Interviewer: The target is a YkgJ family cysteine cluster protein from Desulfobacterales, possibly a single domain of it: MRSEITPEDLFECQQCGQCCHGYGGTYISRTDIENIAAYLGISEAVFLCRYCTPSAGGYVLAQKDDGFCVFWDQLCTIHPVKPRMCRAWPFIENLLKNPAGWDVMAEACPGMRTGFDKNDILRCVREKLHERDAMRNRQSESPADGKSS

The starting binder is a nanobody: QVQLVESGGGLVQAGGSLRLSCAASRRGGYILAMAWFRQAPGKEREFVAKIVIIDGFTTYGDSVKGRFTISRDNAEYLVYLQMDSLKPEDTAVYYCAASEGIYEEDYEENFDYWGQGTQVTVSS

Folding the sequences together gives this model.
Amino acid sequence: MRSEITPEDLFECQQCGQCCHGYGGTYISRTDIENIAAYLGISEAVFLCRYCTPSAGGYVLAQKDDGFCVFWDQLCTIHPVKPRMCRAWPFIENLLKNPAGWDVMAEACPGMRTGFDKNDILRCVREKLHERDAMRNRQSESPADGKSS
Amino acid sequence: QVQLVESGGGLVQAGGSLRLSCAASRRGGYILAMAWFRQAPGKEREFVAKIVIIDGFTTYGDSVKGRFTISRDNAEYLVYLQMDSLKPEDTAVYYCAASEGIYEEDYEENFDYWGQGTQVTVSS
Repeated sequence: MRSEITPEDLFECQQCGQCCHGYGGTYISRTDIENIAAYLGISEAVFLCRYCTPSAGGYVLAQKDDGFCVFWDQLCTIHPVKPRMCRAWPFIENLLKNPAGWDVMAEACPGMRTGFDKNDILRCVREKLHERDAMRNRQSESPADGKSS
Repeated sequence: QVQLVESGGGLVQAGGSLRLSCAASRRGGYILAMAWFRQAPGKEREFVAKIVIIDGFTTYGDSVKGRFTISRDNAEYLVYLQMDSLKPEDTAVYYCAASEGIYEEDYEENFDYWGQGTQVTVSS
């Protein structure tokens, strides 16, 4: 009996760096701050001061002069704990309305595999969005977010 | 596995200068910091200098601050230790180390990979 196609069958990040360069920066959640600072072995205060920029009431990861994320150095140096925004790619909500977008996105992202049935793609997108929403609900209820800053 | 190779050690007179180099392979691991430690005979290994790879932030041990400079090649996991105003007490085996974290403290246990060391001898 053959197993169903999984999200890991559809996508494996090749660390090409293309998504590490872009408009608006990478917004990071409270949980991203905690996970990345712990991964780096530094305090959250040092992480925010050295590797982040305040933006729109929150924080984005700092950018180098060439427009790349500060953590891009021939690969993503925080890949195991990359932010939720980075982890969501390529399973984005717009694919639910336009699954043909998968093949277009794959032209720019070498980690996306093609040749899969649209129903398999949609099932995997729904699965990843459900996982993201469940994790976001737990994380957004953290007592740390309720403390004055 | 990351492999570290030091070079540039040798004999030098007090007041002289020497430049150490350390090359790291990128076979596996996410190197975020590289450092130099040293061990003199009969002493514990001592932190010398560290550079954070992604932004070039440096820290120095008190005994070498102002005399030693750590730097990196722009494109590679290749770091240098420029040692100026050398003293006989700088005589030691110098070890290159690399870490998959940044860490605020420069303890030996924060470094995941180590070179075999290069001897620096400063004669009076």

Where do they meet?

Designer: Numbering each chain sequentially, the binder's CDR1 lies against the target's Leu75–Pro80 loop, CDR2 meets Arg50, Tyr51 and Phe71, and CDR3 runs along Leu40 to Ser43. The framework reaches the target's Asp73 and Gln74. All structures and binding effects here come from computer prediction, not laboratory measurement.

Interviewer: What happens with G101Y, Y103L and E104K in CDR3?

Designer: Predicted affinity falls sharply, and the mutant has no reliable placement. Originally, the binder's Gly101 grazes the target, Tyr103 forms a backbone hydrogen bond with the target's Leu40, and Glu104 hydrogen-bonds to its Ser43. Added bulk or the reversed charge may disrupt this stretch.

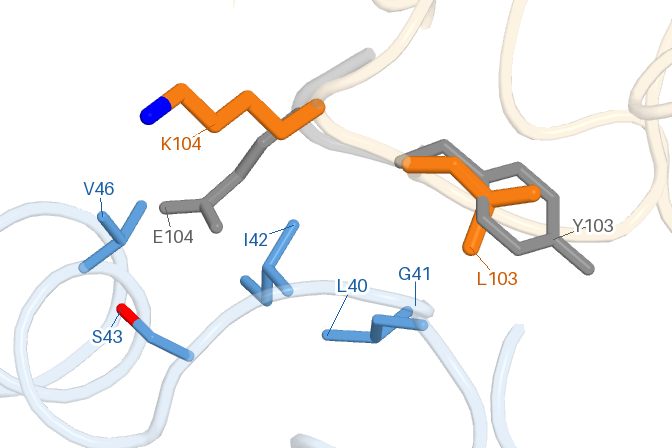
E104K and Y103L, overlaid on the earlier pose near the target's Leu40 to Ser43, with old side chains gray, new ones orange and target residues blue. Dashes in these pictures mark polar contacts in a single prediction; some don't hold up in repeat predictions, and the text doesn't count them.

Interviewer: And L32Q in CDR1, with G101R and Y103G?

Designer: Predicted affinity rises, making this the incumbent. The binder's Leu32 only rested against the target's Thr77, whereas Gln32 hydrogen-bonds to that residue's backbone and touches Leu40. Arg101 also leans on the target's Leu40, while Gly103 keeps the backbone bond to it. The binder's Glu104 gains a bond to the target's Ser43 backbone. Glutamine's amide plausibly suits an exposed backbone, but the three replacements share the credit.

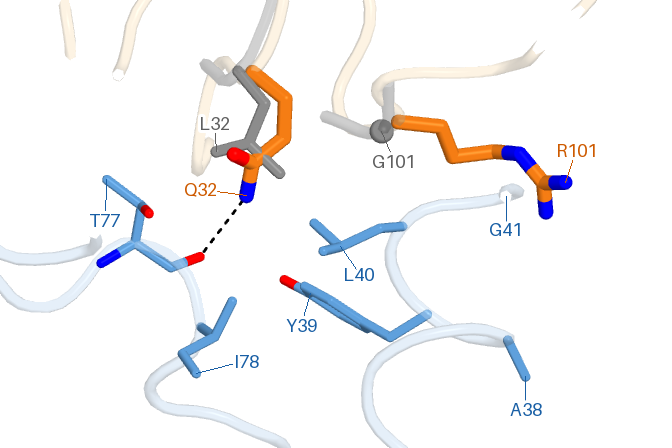
L32Q and G101R beside the target's Tyr39, Leu40 and Thr77.

Interviewer: How about Q32H, with D106N and N110Y in CDR3?

Designer: There is a large fall in predicted affinity, with no dependable pose. The binder's Asp106 and Asn110 had no lasting contacts. A rigid histidine may miss glutamine's bond to the target's Thr77, though the other replacements could disturb the loop.

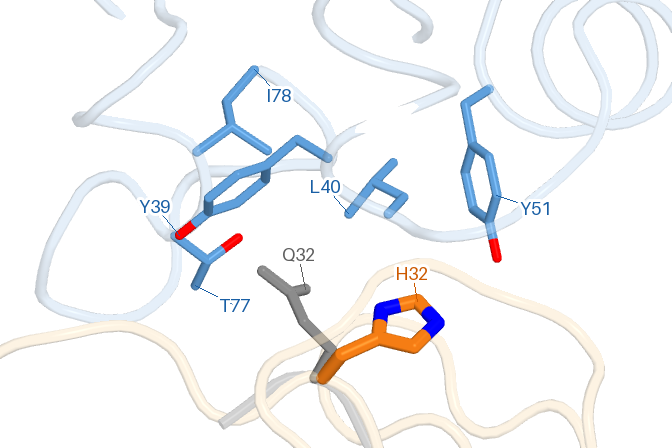
Q32H overlaid on the earlier pose, near the target's Leu40 and Thr77.

Interviewer: Suppose the mutant carries Q32L, G103Y and D106Y.

Designer: Predicted affinity falls. Leucine cannot make glutamine's side-chain hydrogen bond, and the binder's Glu104 loses its bond to the target's Ser43 backbone. These losses seem to outweigh Tyr103 touching the target's Gly41 and Arg101 bonding to its Tyr39 backbone. The binder's Tyr106 finds no stable partner.

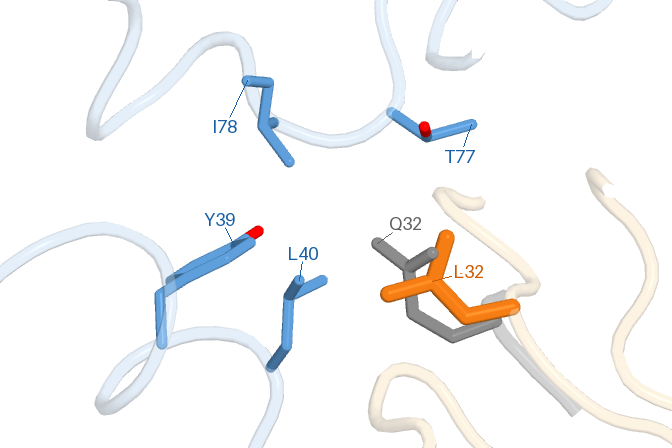
Q32L near the target's Leu40 and Thr77.

Interviewer: What about Y30H, D55F and I102F, one in each CDR?

Designer: Predicted affinity falls steeply, and no convincing complex emerges. In the incumbent, Tyr30 covers the target's Leu75–Pro80 loop, Asp55 forms a salt bridge with its Arg50 and a hydrogen bond with its Tyr51, and Ile102 nestles against its Leu40, Ile42 and Tyr51. Phenylalanine cannot supply aspartate's polar interactions, and may be too bulky at 102.

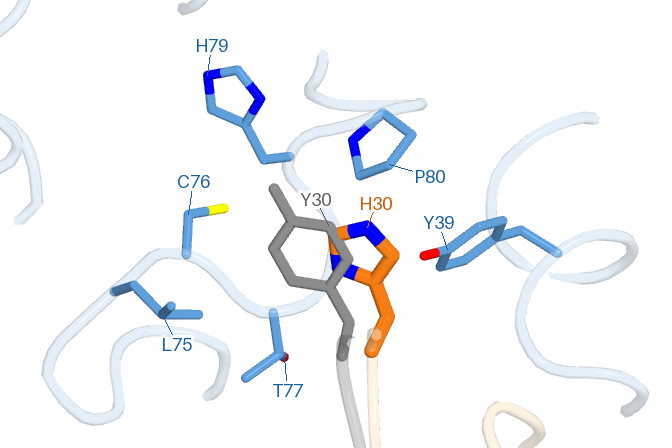
Y30H overlaid on the earlier pose, by the target's Leu75, Thr77, His79 and Pro80.

Interviewer: Take Y30M and I102L, with F57D in CDR2.

Designer: The fall in predicted affinity is large, leaving the pose uncertain. The binder's Phe57 lay against the target's Arg50, so aspartate offers a complementary charge but sacrifices a flat packing surface. Methionine also lacks a ring, and leucine branches differently from isoleucine. Any of these shape changes could matter.

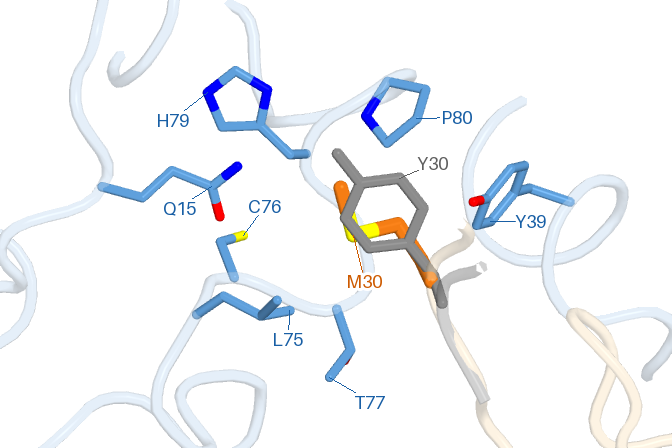
Y30M beside the target's Leu75, Thr77, His79 and Pro80.

Interviewer: What comes of R26K and Y30R in CDR1, plus F57Y?

Designer: Predicted affinity falls. The binder's Arg26 touched the target's Leu75 and held Asp73 through a salt bridge and a hydrogen bond, none of which lysine maintains. Arg30 keeps tyrosine's packing partners and bonds to the target's Cys76 backbone, while Tyr57 still meets its Arg50. The contacts don't settle which replacement is costly.

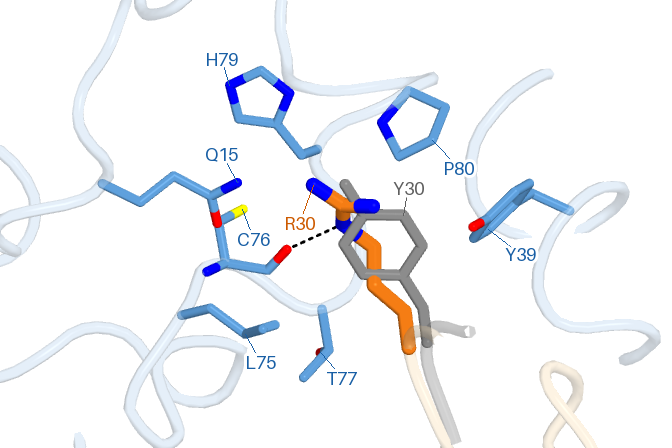
Y30R among the target's Leu75, Cys76, Thr77, His79 and Pro80.

Interviewer: And Q32R, with G103S and D112Y in CDR3?

Designer: Predicted affinity falls a long way, without a trustworthy pose. Arginine may be too long for glutamine's place between the target's Leu40 and Thr77. However, serine also alters the loop where it bonds to that Leu40, and the binder's Asp112, despite having no regular contact, could matter indirectly.

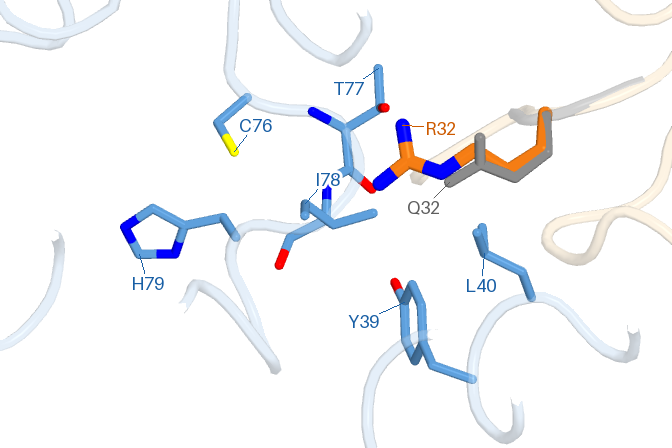
Q32R overlaid on the earlier pose, near the target's Leu40, Thr77 and Ile78.

Interviewer: How does R26S fare with I53L and G56R in CDR2?

Designer: Predicted affinity rises, and this mutant becomes the incumbent. Ser26 gives up arginine's contacts with the target's Asp73 and Leu75. Leu53 only brushes that Asp73, as isoleucine did, and Arg56, like glycine, has no consistent partner. These contacts don't explain the gain, but the salt bridge from position 26 appears dispensable.

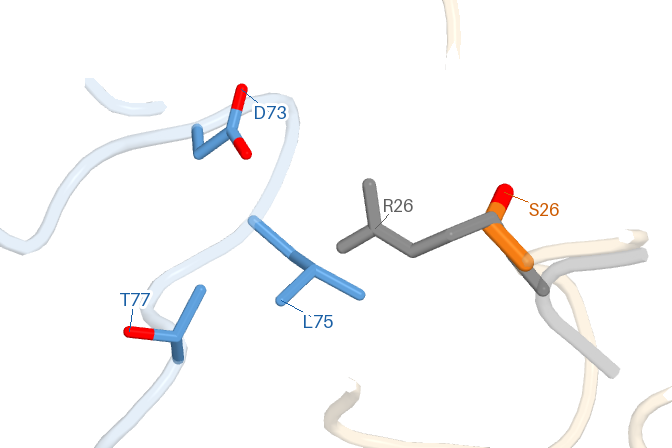
R26S near the target's Asp73, Leu75 and Thr77.

Interviewer: What do Y30W, F57R and E104S do?

Designer: Predicted affinity falls heavily, and the binder docks differently. Trp30 meets the target's His21 instead of the Leu75–Pro80 loop. Arg57 loses phenylalanine's contact with the target's Arg50, which could repel it, and Ser104 loses glutamate's hold on the target's Ile42 and Ser43. Together, these losses probably undo the original arrangement.

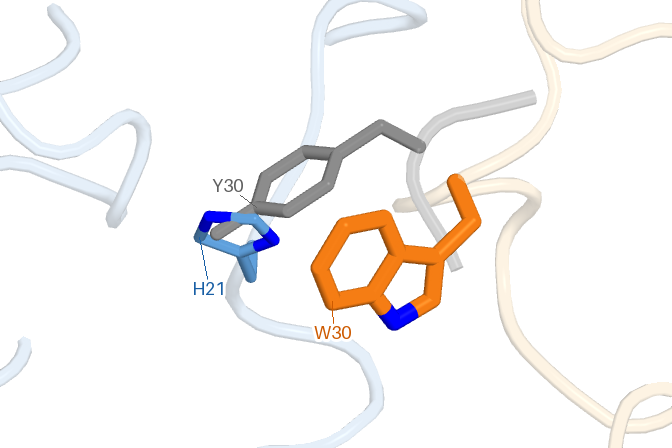
Y30W near the target's His21, with the old binder overlaid on the new pose.

Interviewer: Consider G29A and Y30L in CDR1, with E104D.

Designer: This mutant's predicted affinity falls. Leu30 misses the target's Cys76 and His79, both of which tyrosine reached. Asp104 still touches the target's Ile42 but loses both bonds to Ser43, probably because it is shorter than glutamate. The binder's Gln32 also drops a bond to the target's Thr77, though Arg101 picks up its Gly41. Ala29, like glycine, makes no lasting contact.

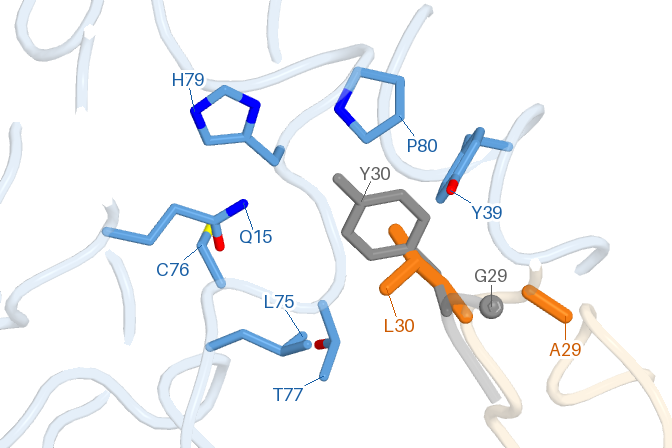
Y30L and G29A by the target's Leu75, Cys76, Thr77, His79 and Pro80.

Interviewer: What about V52W and D55W in CDR2, with E104M?

Designer: A steep fall in predicted affinity follows, and the placement is unreliable. The binder's Val52 only skimmed the target's Arg50 and Tyr51, and two tryptophans may crowd that patch. The mutant also removes the carboxylates that bonded to those residues and to the target's Ser43.

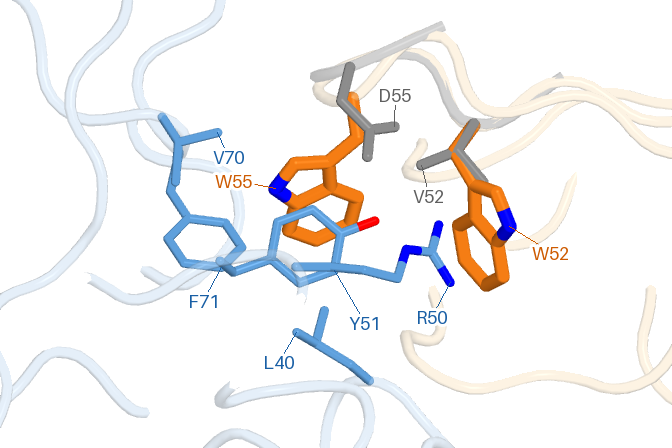
D55W and V52W overlaid on the earlier pose, near the target's Arg50, Tyr51 and Phe71.

Interviewer: And R101G, G103S and E105D, all in CDR3?

Designer: Predicted affinity falls. Glycine barely reaches the target's Leu40, where arginine packed. Ser103 preserves the backbone bond, and neither residue at 105 engages the target steadily. The lost packing is the likeliest cause, since arginine's long hydrocarbon stem can lie against a leucine.

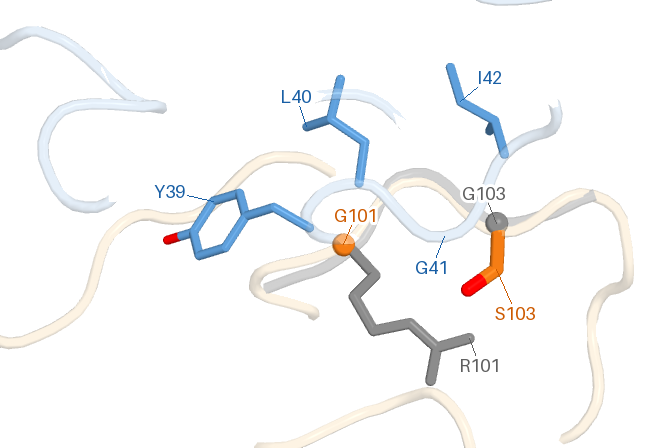
G103S and R101G beside the target's Tyr39 to Ile42.

Interviewer: How do V52L, D55V and I102Y turn out?

Designer: Predicted affinity falls drastically, with no credible pose. Valine cannot reproduce aspartate's bonds to the target's Arg50 and Tyr51, and Leu52 adds bulk nearby. Tyrosine may also fit poorly where isoleucine sat among the target's Leu40, Ile42 and Tyr51.

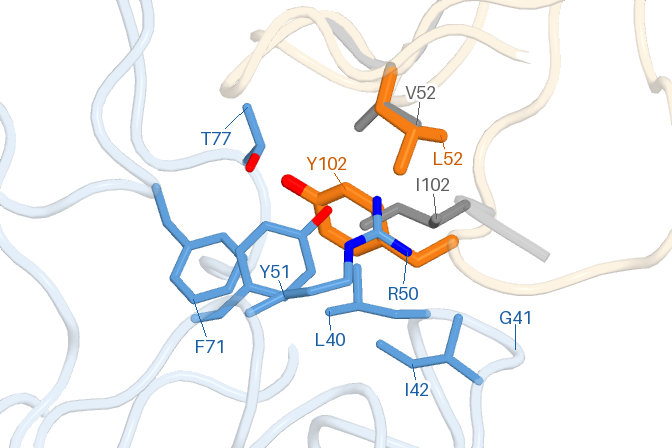
I102Y and V52L overlaid on the earlier pose, near the target's Leu40, Ile42, Arg50 and Tyr51.

Interviewer: What happens with S26R, L53I and G103Y?

Designer: Predicted affinity falls. The restored Arg26 only grazes the target's Leu75, without its former salt bridge, and Ile53 stays marginal. Tyr103 keeps the backbone bond and adds contact with the target's Gly41, but the binder's Gln32 loses a bond to the target's Thr77. An added contact may thus come at a cost elsewhere.

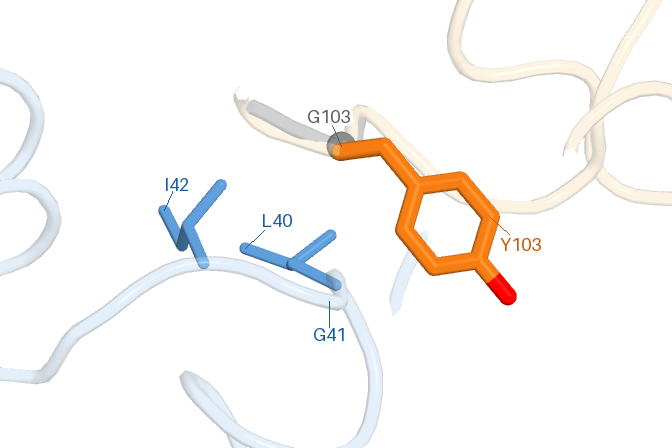
G103Y next to the target's Leu40, Gly41 and Ile42.

Interviewer: Which design is best overall?

Designer: The incumbent carrying R26S, L32Q, I53L, G56R, G101R and Y103G: QVQLVESGGGLVQAGGSLRLSCAASSRGGYIQAMAWFRQAPGKEREFVAKIVLIDRFTTYGDSVKGRFTISRDNAEYLVYLQMDSLKPEDTAVYYCAASERIGEEDYEENFDYWGQGTQVTVSS

Its predicted affinity is far above the starting design's, with moderate confidence in the modelled interface.

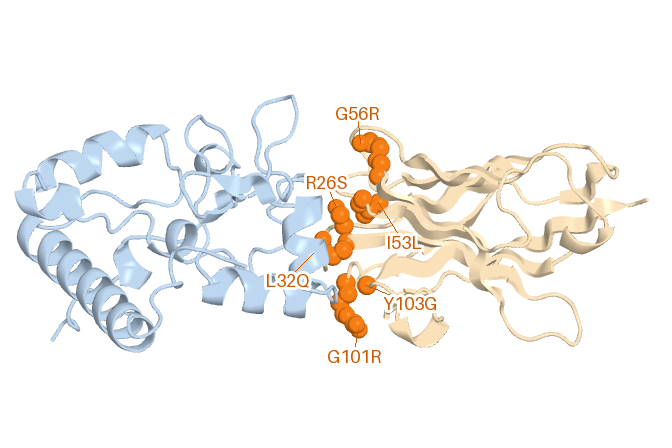
The final complex, with the target pale blue, the binder pale orange and the side chains that differ from the start as orange spheres.

Interviewer: So what does this target want from a binder?

Designer: The predictions favor close packing supported by well-placed hydrogen bonds, although grouped replacements make each preference an inference. Against the target's Leu75–Pro80 loop, they favor a tyrosine ring at binder position 30 and glutamine at 32, bonding to Thr77. Around the target's Arg50, Tyr51 and Phe71, they favor hydrophobic Ile54, acidic Asp55 and aromatic Phe57. The framework's Arg72 and Ala75 retain their bonds to the target's Asp73 and Gln74.

Along the target's Leu40 to Ser43, the preferred CDR3 has long Arg101, branched Ile102, tiny Gly103 and Glu104 with the reach to bond to Ser43. The backbones of binder residues 102 and 103 both bond to the target's Leu40.

The predictions argue against hydrophobic replacements at 55, aromatic rings at 102, a charge at 57, and giving up Tyr30, Gln32 or Glu104, even for similar side chains.